# Refining a minibinder against a transcriptional regulator

The target is a transcriptional regulator, or possibly one domain of it: MCVQSDIYTNKRNKKQKKRSKKKMKKETLKQLEIETKACKHYAERAREKAKEGNISAAIDLLDIAQTAKTCADRAHEELWKVTNGKLNDKEFKTFAEAETLNAAIQKAYQAIKAARK

The starting binder: MSERARRIAYLEILLESYGEQSPEAATLIRRLLSAVKDEDSGLTDADYREALREIQRVLAEVRRSDREIIAWLRA

Folding the sequences together gives this model.
Amino acid sequence: MCVQSDIYTNKRNKKQKKRSKKKMKKETLKQLEIETKACKHYAERAREKAKEGNISAAIDLLDIAQTAKTCADRAHEELWKVTNGKLNDKEFKTFAEAETLNAAIQKAYQAIKAARK
Amino acid sequence: MSERARRIAYLEILLESYGEQSPEAATLIRRLLSAVKDEDSGLTDADYREALREIQRVLAEVRRSDREIIAWLRA
Repeated sequence: MCVQSDIYTNKRNKKQKKRSKKKMKKETLKQLEIETKACKHYAERAREKAKEGNISAAIDLLDIAQTAKTCADRAHEELWKVTNGKLNDKEFKTFAEAETLNAAIQKAYQAIKAARK
Repeated sequence: MSERARRIAYLEILLESYGEQSPEAATLIRRLLSAVKDEDSGLTDADYREALREIQRVLAEVRRSDREIIAWLRA
């Protein structure tokens, strides 16, 4: 019968699942790092434009930063699920850095509000 | 870095990032931070994860509302 085939199939599926999970984690971590850097970059530029009085440019830049943050938040949630909160030091740094994005967005938002009145 | 130090650093980042915007989050974060800092608290890994999960649920609502910022600025 197919009992040995079922056992062999389960062993291969387990190995493929482990390798796929490792690859997904690596890709998610890279995405998180890229989107985190992009969000901080555009939020800072939005703050700079607000201080210069260029409100239209500041809002456009903050919109780009917010889009990057949305992508980072998605990657952050996925990384949490894949690792179940267990991160090595490098992964932890990237993961924790993403938690600063809310403050970056808020600072830019407040700078725009202040520049308008 | 020890796990305890890592947890303290992470919670301090959360408090800095969200504490003024969400008093509910600040209360939960401060409570967990105090428990992590207290070596005699008896806080288990499962206790920490459960408390952090609740904090993250509250923070998810803050992050969701942030999407409205652009619409408000352009209105």

All structures and binding outcomes here come from computation, not from experiment.

## Step 1: Y10W/L14M/I70R

Y10W/L14M/I70R gives a large predicted loss. Binder Tyr10 lies against target Phe92, Phe95 and Ala96 and hydrogen bonds to Glu99. Tryptophan reaches target Trp80 and Leu87 but gives up that bond, while methionine at 14 only grazes Glu99. Arginine at 70 trades packing against target Leu62 for polar contacts, including a salt bridge to Asp63. The new contacts apparently fail to repay those lost, and the starting sequence remains the working design.

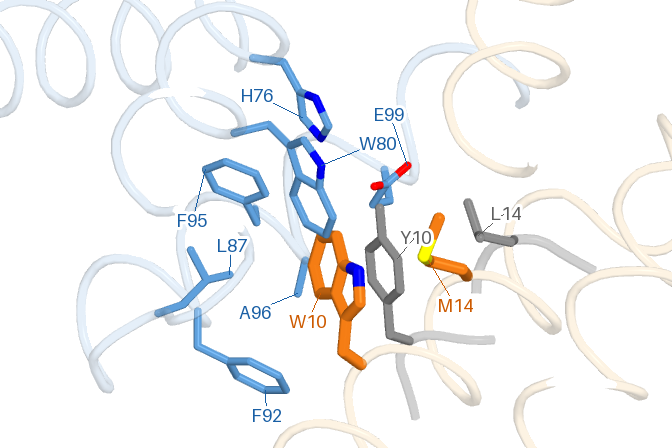
Y10W and L14M, with old side chains in gray, new ones in orange, and target residues including Trp80, Phe92 and Glu99 in blue. The close-ups each come from a single predicted structure, whose polar contacts are dashed; a bond that most other predictions lack is treated as absent in the text.

## Step 2: S17H/R67A

With S17H/R67A, the binder is predicted to bind far more weakly. Its small Ser17 hydrogen bonds to the target's Glu99 backbone and, through its own backbone, to Asn102. Histidine instead rests on target Thr100 and Ala103. Binder position 67 hardly meets the target before or after, so the lost hydrogen bonds are the likelier cause.

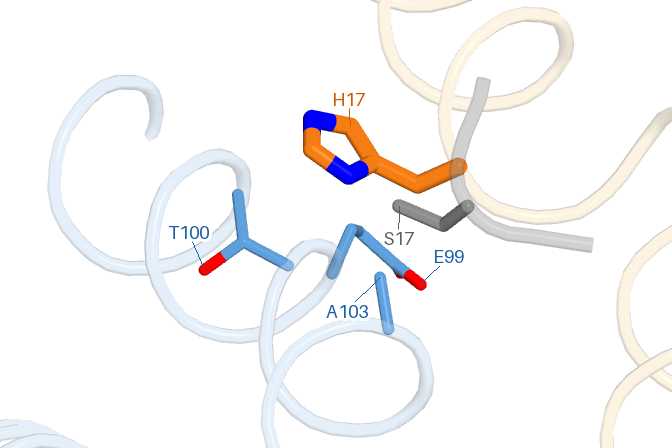
S17H beside target Glu99, Thr100 and Ala103.

## Step 3: R6M/R63Q/I70W

Predicted affinity decreases sharply with R6M/R63Q/I70W. In the working design, binder Arg6 bonds to the target's Leu87 backbone and pairs with Asp89, binder Arg63 pairs with target Glu99, and binder Ile70 sits against target Leu62 and Asp63. The variant cannot be placed reliably on the target, so its contacts offer no explanation.

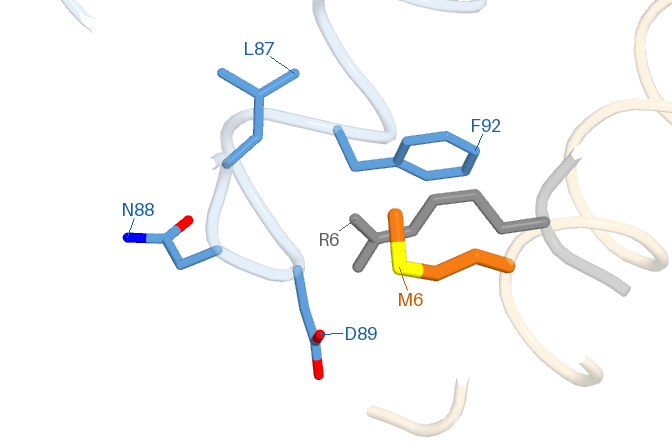
R6M with target Leu87, Asn88, Asp89 and Phe92.

## Step 4: R6L/Y18R/R63N

R6L/Y18R/R63N is expected to reduce affinity greatly. Leucine at 6 still touches target Phe92, but its hydrocarbon side chain cannot bond to the loop carrying Leu87 and Asp89. Asparagine at 63 loses the salt bridge to target Glu99, although arginine at 18 supplies another. Releasing the target loop may be part of the cost.

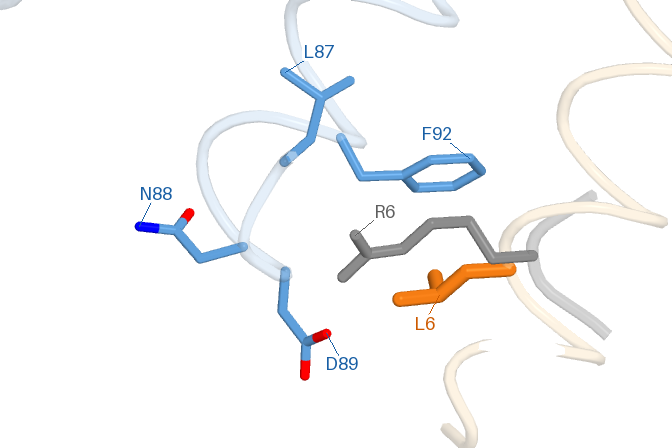
R6L near target Leu87, Asp89 and Phe92.

## Step 5: I69L/R74E

The pair I69L/R74E brings a large predicted loss. Leucine at 69 meets target Tyr109, as isoleucine does. Binder Arg74 forms salt bridges with target Asp60 and Asp63, whereas glutamate merely brushes Ile59. An acid probably suits this acidic patch poorly, though the leucine may also contribute.

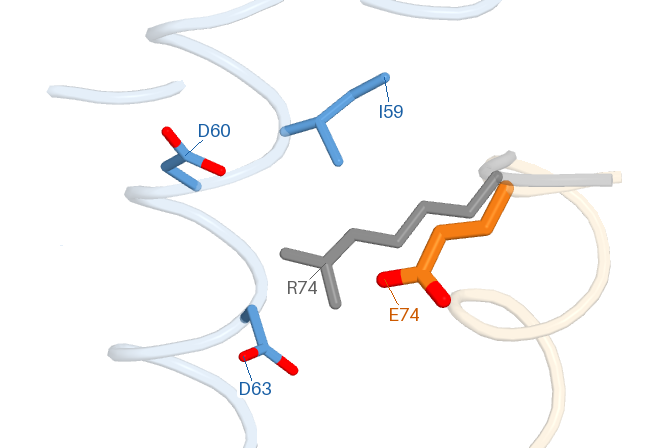
R74E with target Ile59, Asp60 and Asp63.

## Step 6: A5E/Y18M

The A5E/Y18M variant is predicted to bind much more weakly. Binder position 5 has no lasting target contact in either form, and methionine at 18 keeps tyrosine's packing against target Asn102. Binder Ile13 slips off target Glu99, but the contacts do not account for so large an effect.

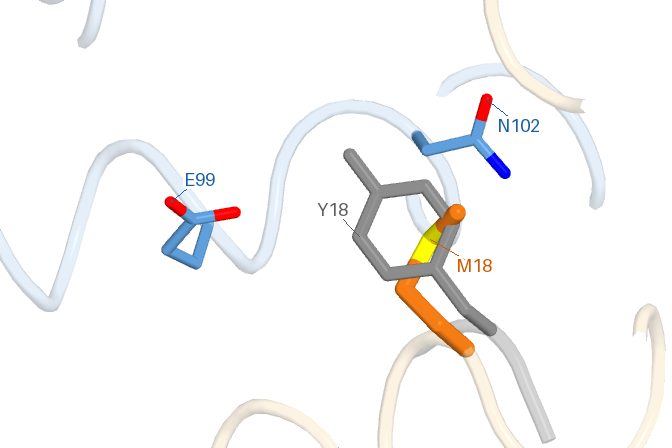
Y18M beside target Glu99 and Asn102.

## Step 7: L14I/Q56K/I69Q

L14I/Q56K/I69Q gives a predicted gain and becomes the working design. Lysine at 56 turns a hydrogen bond with target Glu99 into a salt bridge and also lies against Trp80. Glutamine at 69 stays on target Tyr109 while adding a hydrogen bond to Gln106, and isoleucine at 14 preserves the contact with Glu99.

Elsewhere, binder Arg63 moves from target Glu99 to Asp73 and Glu77, and binder Asp66 loses its bond to target Gln106. Adding polar partners while retaining packing plausibly helps, but no single substitution can take the credit.

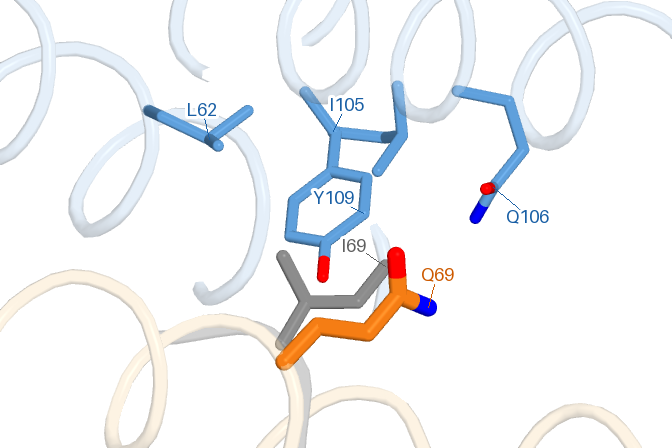
I69Q among target Leu62, Ile105, Gln106 and Tyr109.

## Step 8: Q69L/I70H

Under Q69L/I70H, predicted affinity decreases steeply. Leucine at 69 touches target Gln106 but cannot hydrogen bond to it through its side chain. Histidine at 70 leaves target Leu62 and Asp63 for Gln66. The whole binder shifts, and its Tyr10 loses target Phe95, so the damage may extend well beyond the substituted sites.

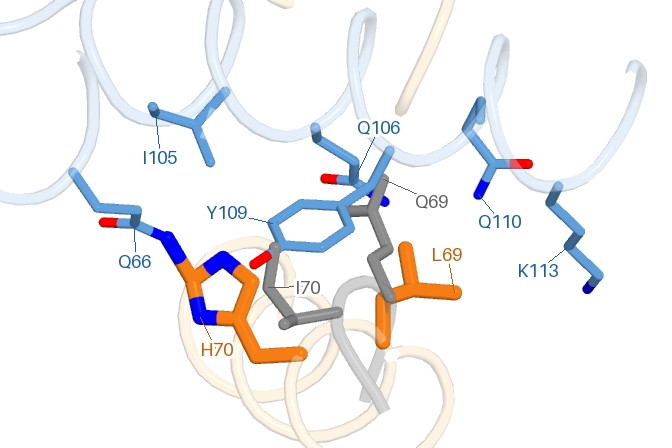
Q69L and I70H near target Gln66, Gln106 and Tyr109, with the old binder overlaid on the new pose.

## Step 9: Y18R/Q69L

Y18R/Q69L produces a large predicted loss. Arginine at 18 maintains contact with target Asn102, while leucine at 69 keeps Tyr109 and forfeits the Gln106 bond. Binder Ser17 also loses hydrogen bonds. Together with step 8, this suggests that position 69 benefits from a polar tip, although neither step tests Q69L alone.

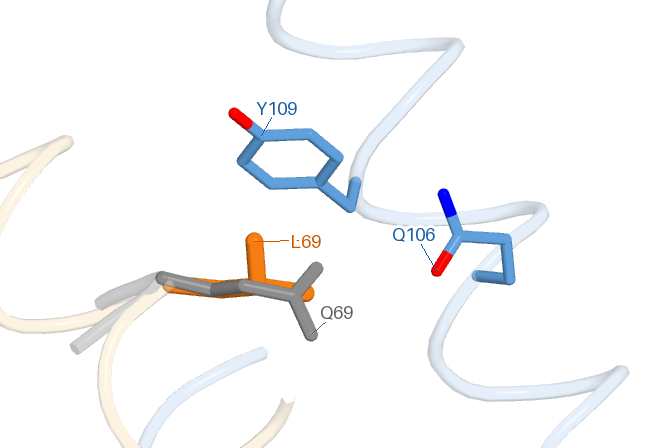
Q69L with target Gln106 and Tyr109.

## Step 10: I13M/R63E

I13M/R63E is expected to reduce affinity. Methionine at 13 spreads across target Ala96, Glu99 and Thr100. Glutamate at 63 gains a salt bridge to target Lys69, but surrenders those to Asp73 and Glu77 and places its negative charge near Asp73. On this mixed surface, charge reversal seems to cost more than it returns.

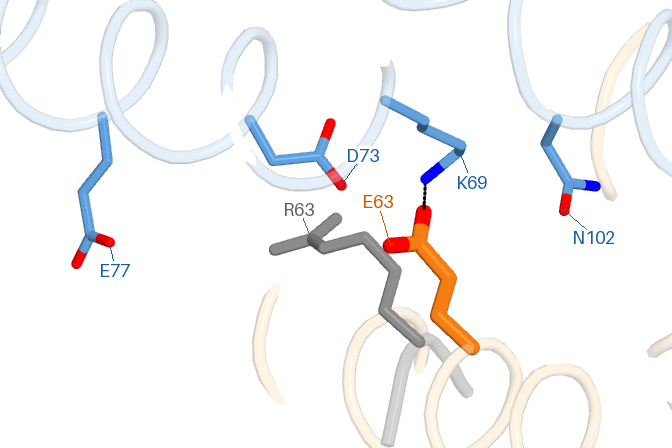
R63E among target Lys69, Asp73, Glu77 and Asn102.

## Step 11: R6E/Q21E/I70L

A binder carrying R6E/Q21E/I70L is predicted to bind far more weakly. Glutamate at 6 loses the hydrogen bonds to the target loop's backbone and faces the like charge of Asp89, a likely penalty. Glutamate at 21 retains glutamine's contacts. Leucine at 70 exchanges target Leu62 for Gln66, showing that even an isomer can pack differently.

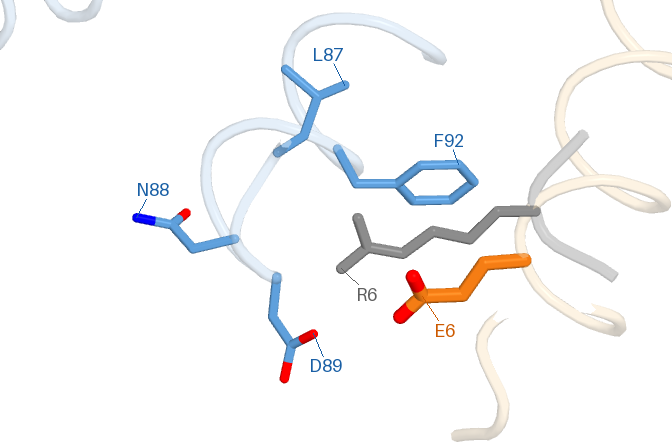
R6E beside target Leu87, Asn88, Asp89 and Phe92.

## Step 12: R6W/R63Y/R74V

For R6W/R63Y/R74V, the predicted loss is large. The three binder arginines reach separate acidic sites on the target: Asp89, Asp73 with Glu77, and Asp60 with Asp63. None of the replacements can form a salt bridge, but the modelled complex is too uncertain to show which change matters.

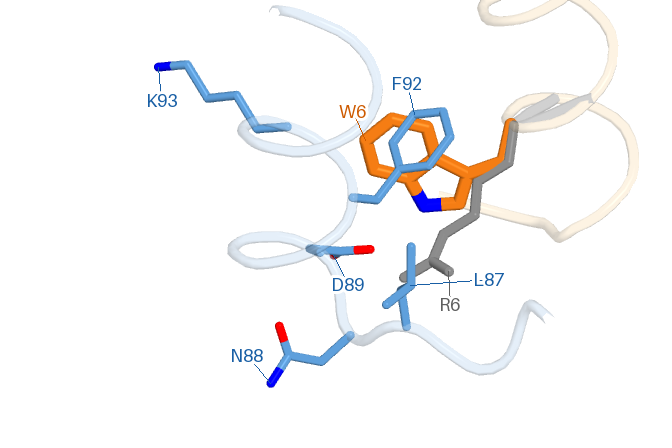
R6W near target Asp89, Phe92 and Lys93, with the variant overlaid on the earlier design's pose.

## Step 13: I14N/L73Y

I14N/L73Y is expected to reduce affinity substantially. Asparagine at 14 nearly loses touch with target Glu99. Binder Leu73 fits against the target's hydrophobic Ile59, Tyr109 and Ile112, whereas tyrosine leaves both isoleucines and lies along Tyr109, Lys113 and Arg116. The ring may be too large for the spot that leucine occupies.

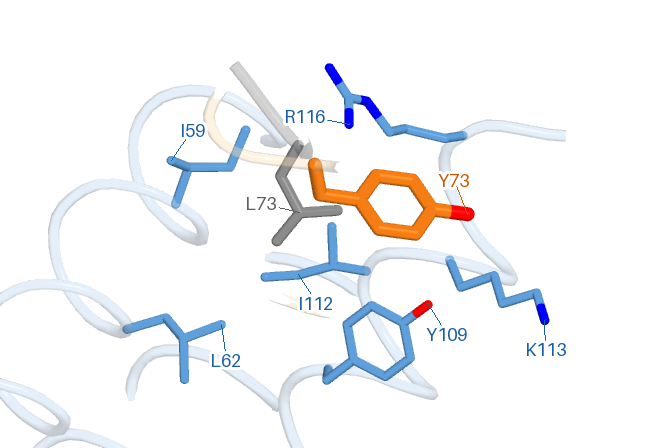
L73Y among target Ile59, Tyr109, Ile112, Lys113 and Arg116.

## Step 14: Y10F/S17P

Predicted affinity decreases with Y10F/S17P. Each substitution removes a hydroxyl group. Phenylalanine at 10 loses the hydrogen bond to target Glu99 and the contact with Phe95. Proline at 17 touches target Thr100 but makes none of serine's hydrogen bonds, and it may also strain the binder's first helix.

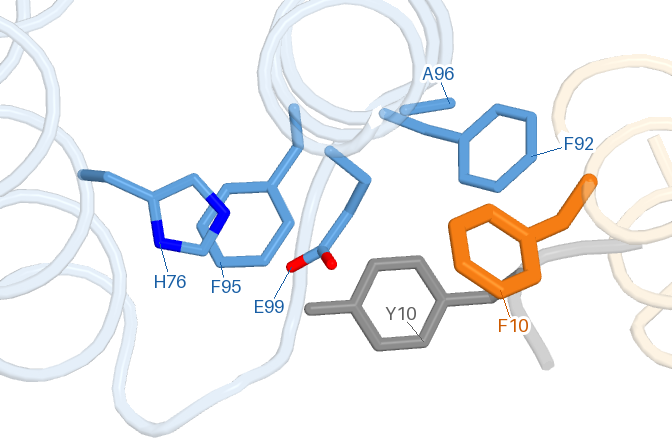
Y10F with target Phe92, Phe95, Ala96 and Glu99.

## Step 15: K56R/R63I

K56R/R63I leads to a large predicted loss. Arginine at 56 preserves the salt bridge to target Glu99 but not lysine's packing against Trp80, so equal charge does not mean equal fit. Isoleucine at 63 exchanges salt bridges with target Asp73 and Glu77 for contact with Asn102. Either change could be responsible.

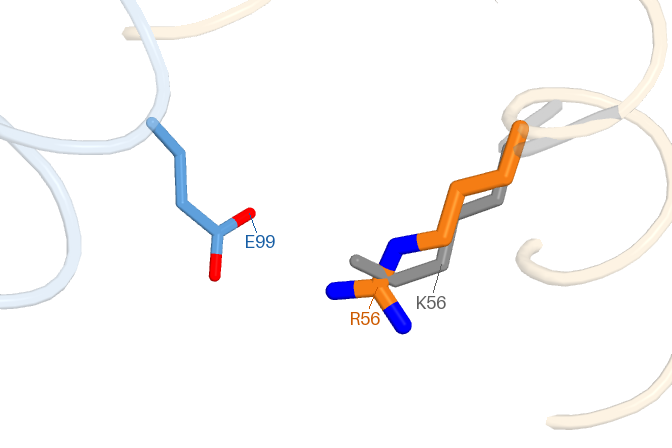
K56R beside target Glu99, with the old binder overlaid on the new pose.

## Step 16: M1E/Q21L/R67P

The M1E/Q21L/R67P variant is predicted to bind more weakly. Leucine at 21 lies against target Ala103, Gln106 and Lys107 but drops the hydrogen bond to Asn102. Proline at 67 removes a salt bridge to target Asp63 and could distort the binder's third helix. Binder position 1 makes little contact in either form, so it probably matters less.

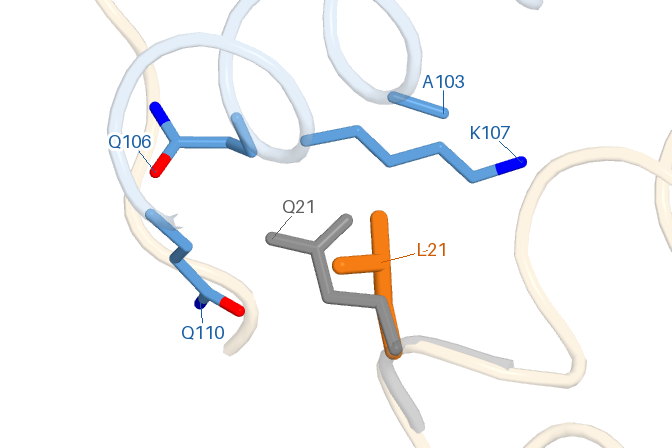
Q21L near target Ala103, Gln106 and Lys107, with the old binder overlaid on the new pose.

## Step 17: D66T/R74L

D66T/R74L is expected to enhance affinity, and both substitutions enter the working design. Binder Asp66 bonds to target Gln66 and Lys69 but sits near the like-charged Asp73. Threonine instead hydrogen bonds to target Asn102 and Gln106 and packs against Ile105, a setting suited to its hydroxyl and methyl groups.

Leucine at 74 gives up arginine's salt bridges while staying against target Asp63, so those bridges are dispensable here. Threonine's new contacts are a plausible source of the gain, though the two changes are not tested separately.

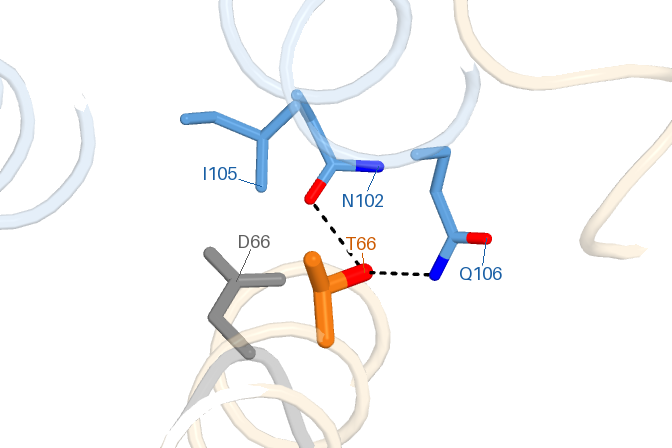
D66T with target Asn102, Ile105 and Gln106, the old binder overlaid on the new pose.

## Step 18: R6Q/I70V

With R6Q/I70V, predicted affinity increases, and the pair is carried forward. Glutamine at 6 loses the salt bridge to target Asp89 yet keeps the Leu87 backbone bond and the Phe92 contact. Leucine and glutamate both lack that bond, which suggests it matters more than positive charge.

The smaller valine at 70 holds target Leu62 and Gln66 while releasing Ile105 and Tyr109. Binder Ala9 and Leu73 gain packing against target Phe92 and Arg116, respectively, so the benefit may come partly from how the helices settle.

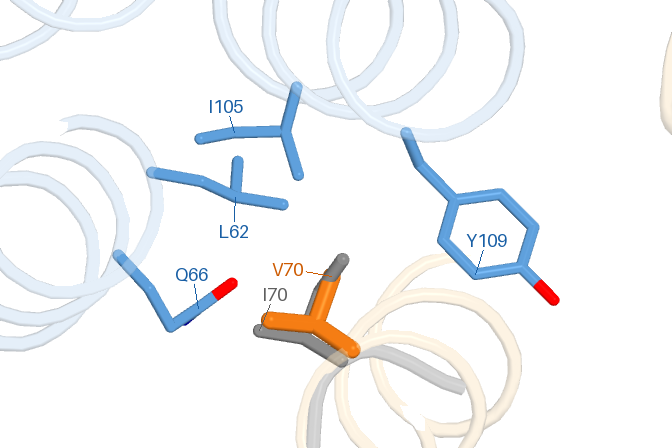
I70V among target Leu62, Gln66, Ile105 and Tyr109.

## Step 19: M1Y/Y10W/L73S

M1Y/Y10W/L73S gives a predicted loss. Tyrosine at 1 reproduces methionine's contacts with target Asp89 and Phe92. Tryptophan at 10 again reaches target Trp80 at the expense of the Glu99 hydrogen bond, and the short, polar serine at 73 loses Ile112. These two lost interactions are the likeliest explanation.

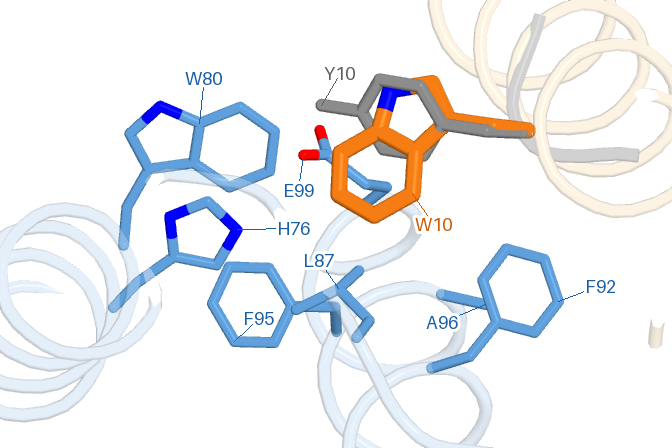
Y10W with target Trp80, Phe92, Phe95 and Glu99.

## The resulting design

The best design is the working design from step 18: MSERAQRIAYLEIILESYGEQSPEAATLIRRLLSAVKDEDSGLTDADYREALREIKRVLAEVRRSTREQVAWLLA

It carries R6Q/L14I/Q56K/D66T/I69Q/I70V/R74L and is predicted to bind much more tightly than the starting binder.

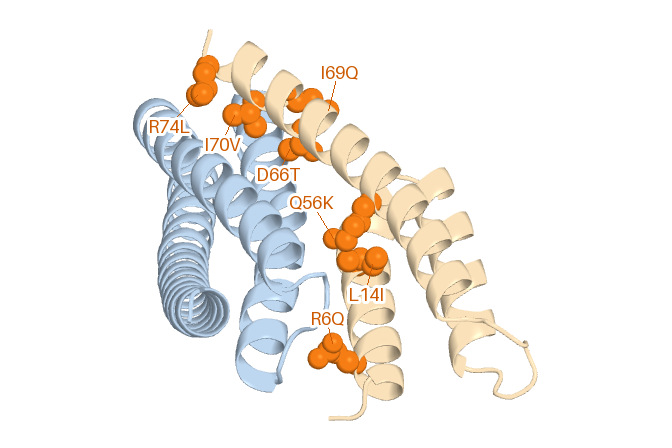
The final complex, with the target in pale blue, the binder in pale orange, and side chains that differ from the start as orange spheres.

## What this target wants from a binder

Along the binder's first helix, the predictions favor side chains that combine hydrogen bonding with a close fit. Position 6 suits a donor, such as glutamine, for the target's Leu87 backbone. Tyrosine at 10 covers target Phe92 and Phe95 while bonding to Glu99. Serine at 17 and glutamine at 21 bond to the target's Glu99 backbone and Asn102, supported by packing from binder Ile14 and Tyr18.

On the third helix, they favor lysine at 56 against target Trp80, arginine retained at 63, and neutral polar threonine and glutamine at 66 and 69 around target Gln106. Aliphatic residues at 70, 73 and 74 suit the surface around target Ile59, Leu62 and Ile112.

The predictions disfavor acids at binder positions 6, 63 and 74, which lie near target aspartates, as well as prolines at 17 and 67, bulky replacements at 70 and 73, and trading away hydrogen bonds at 10, 17, 21 or 69. Because every step changes several residues, each of these preferences remains an inference.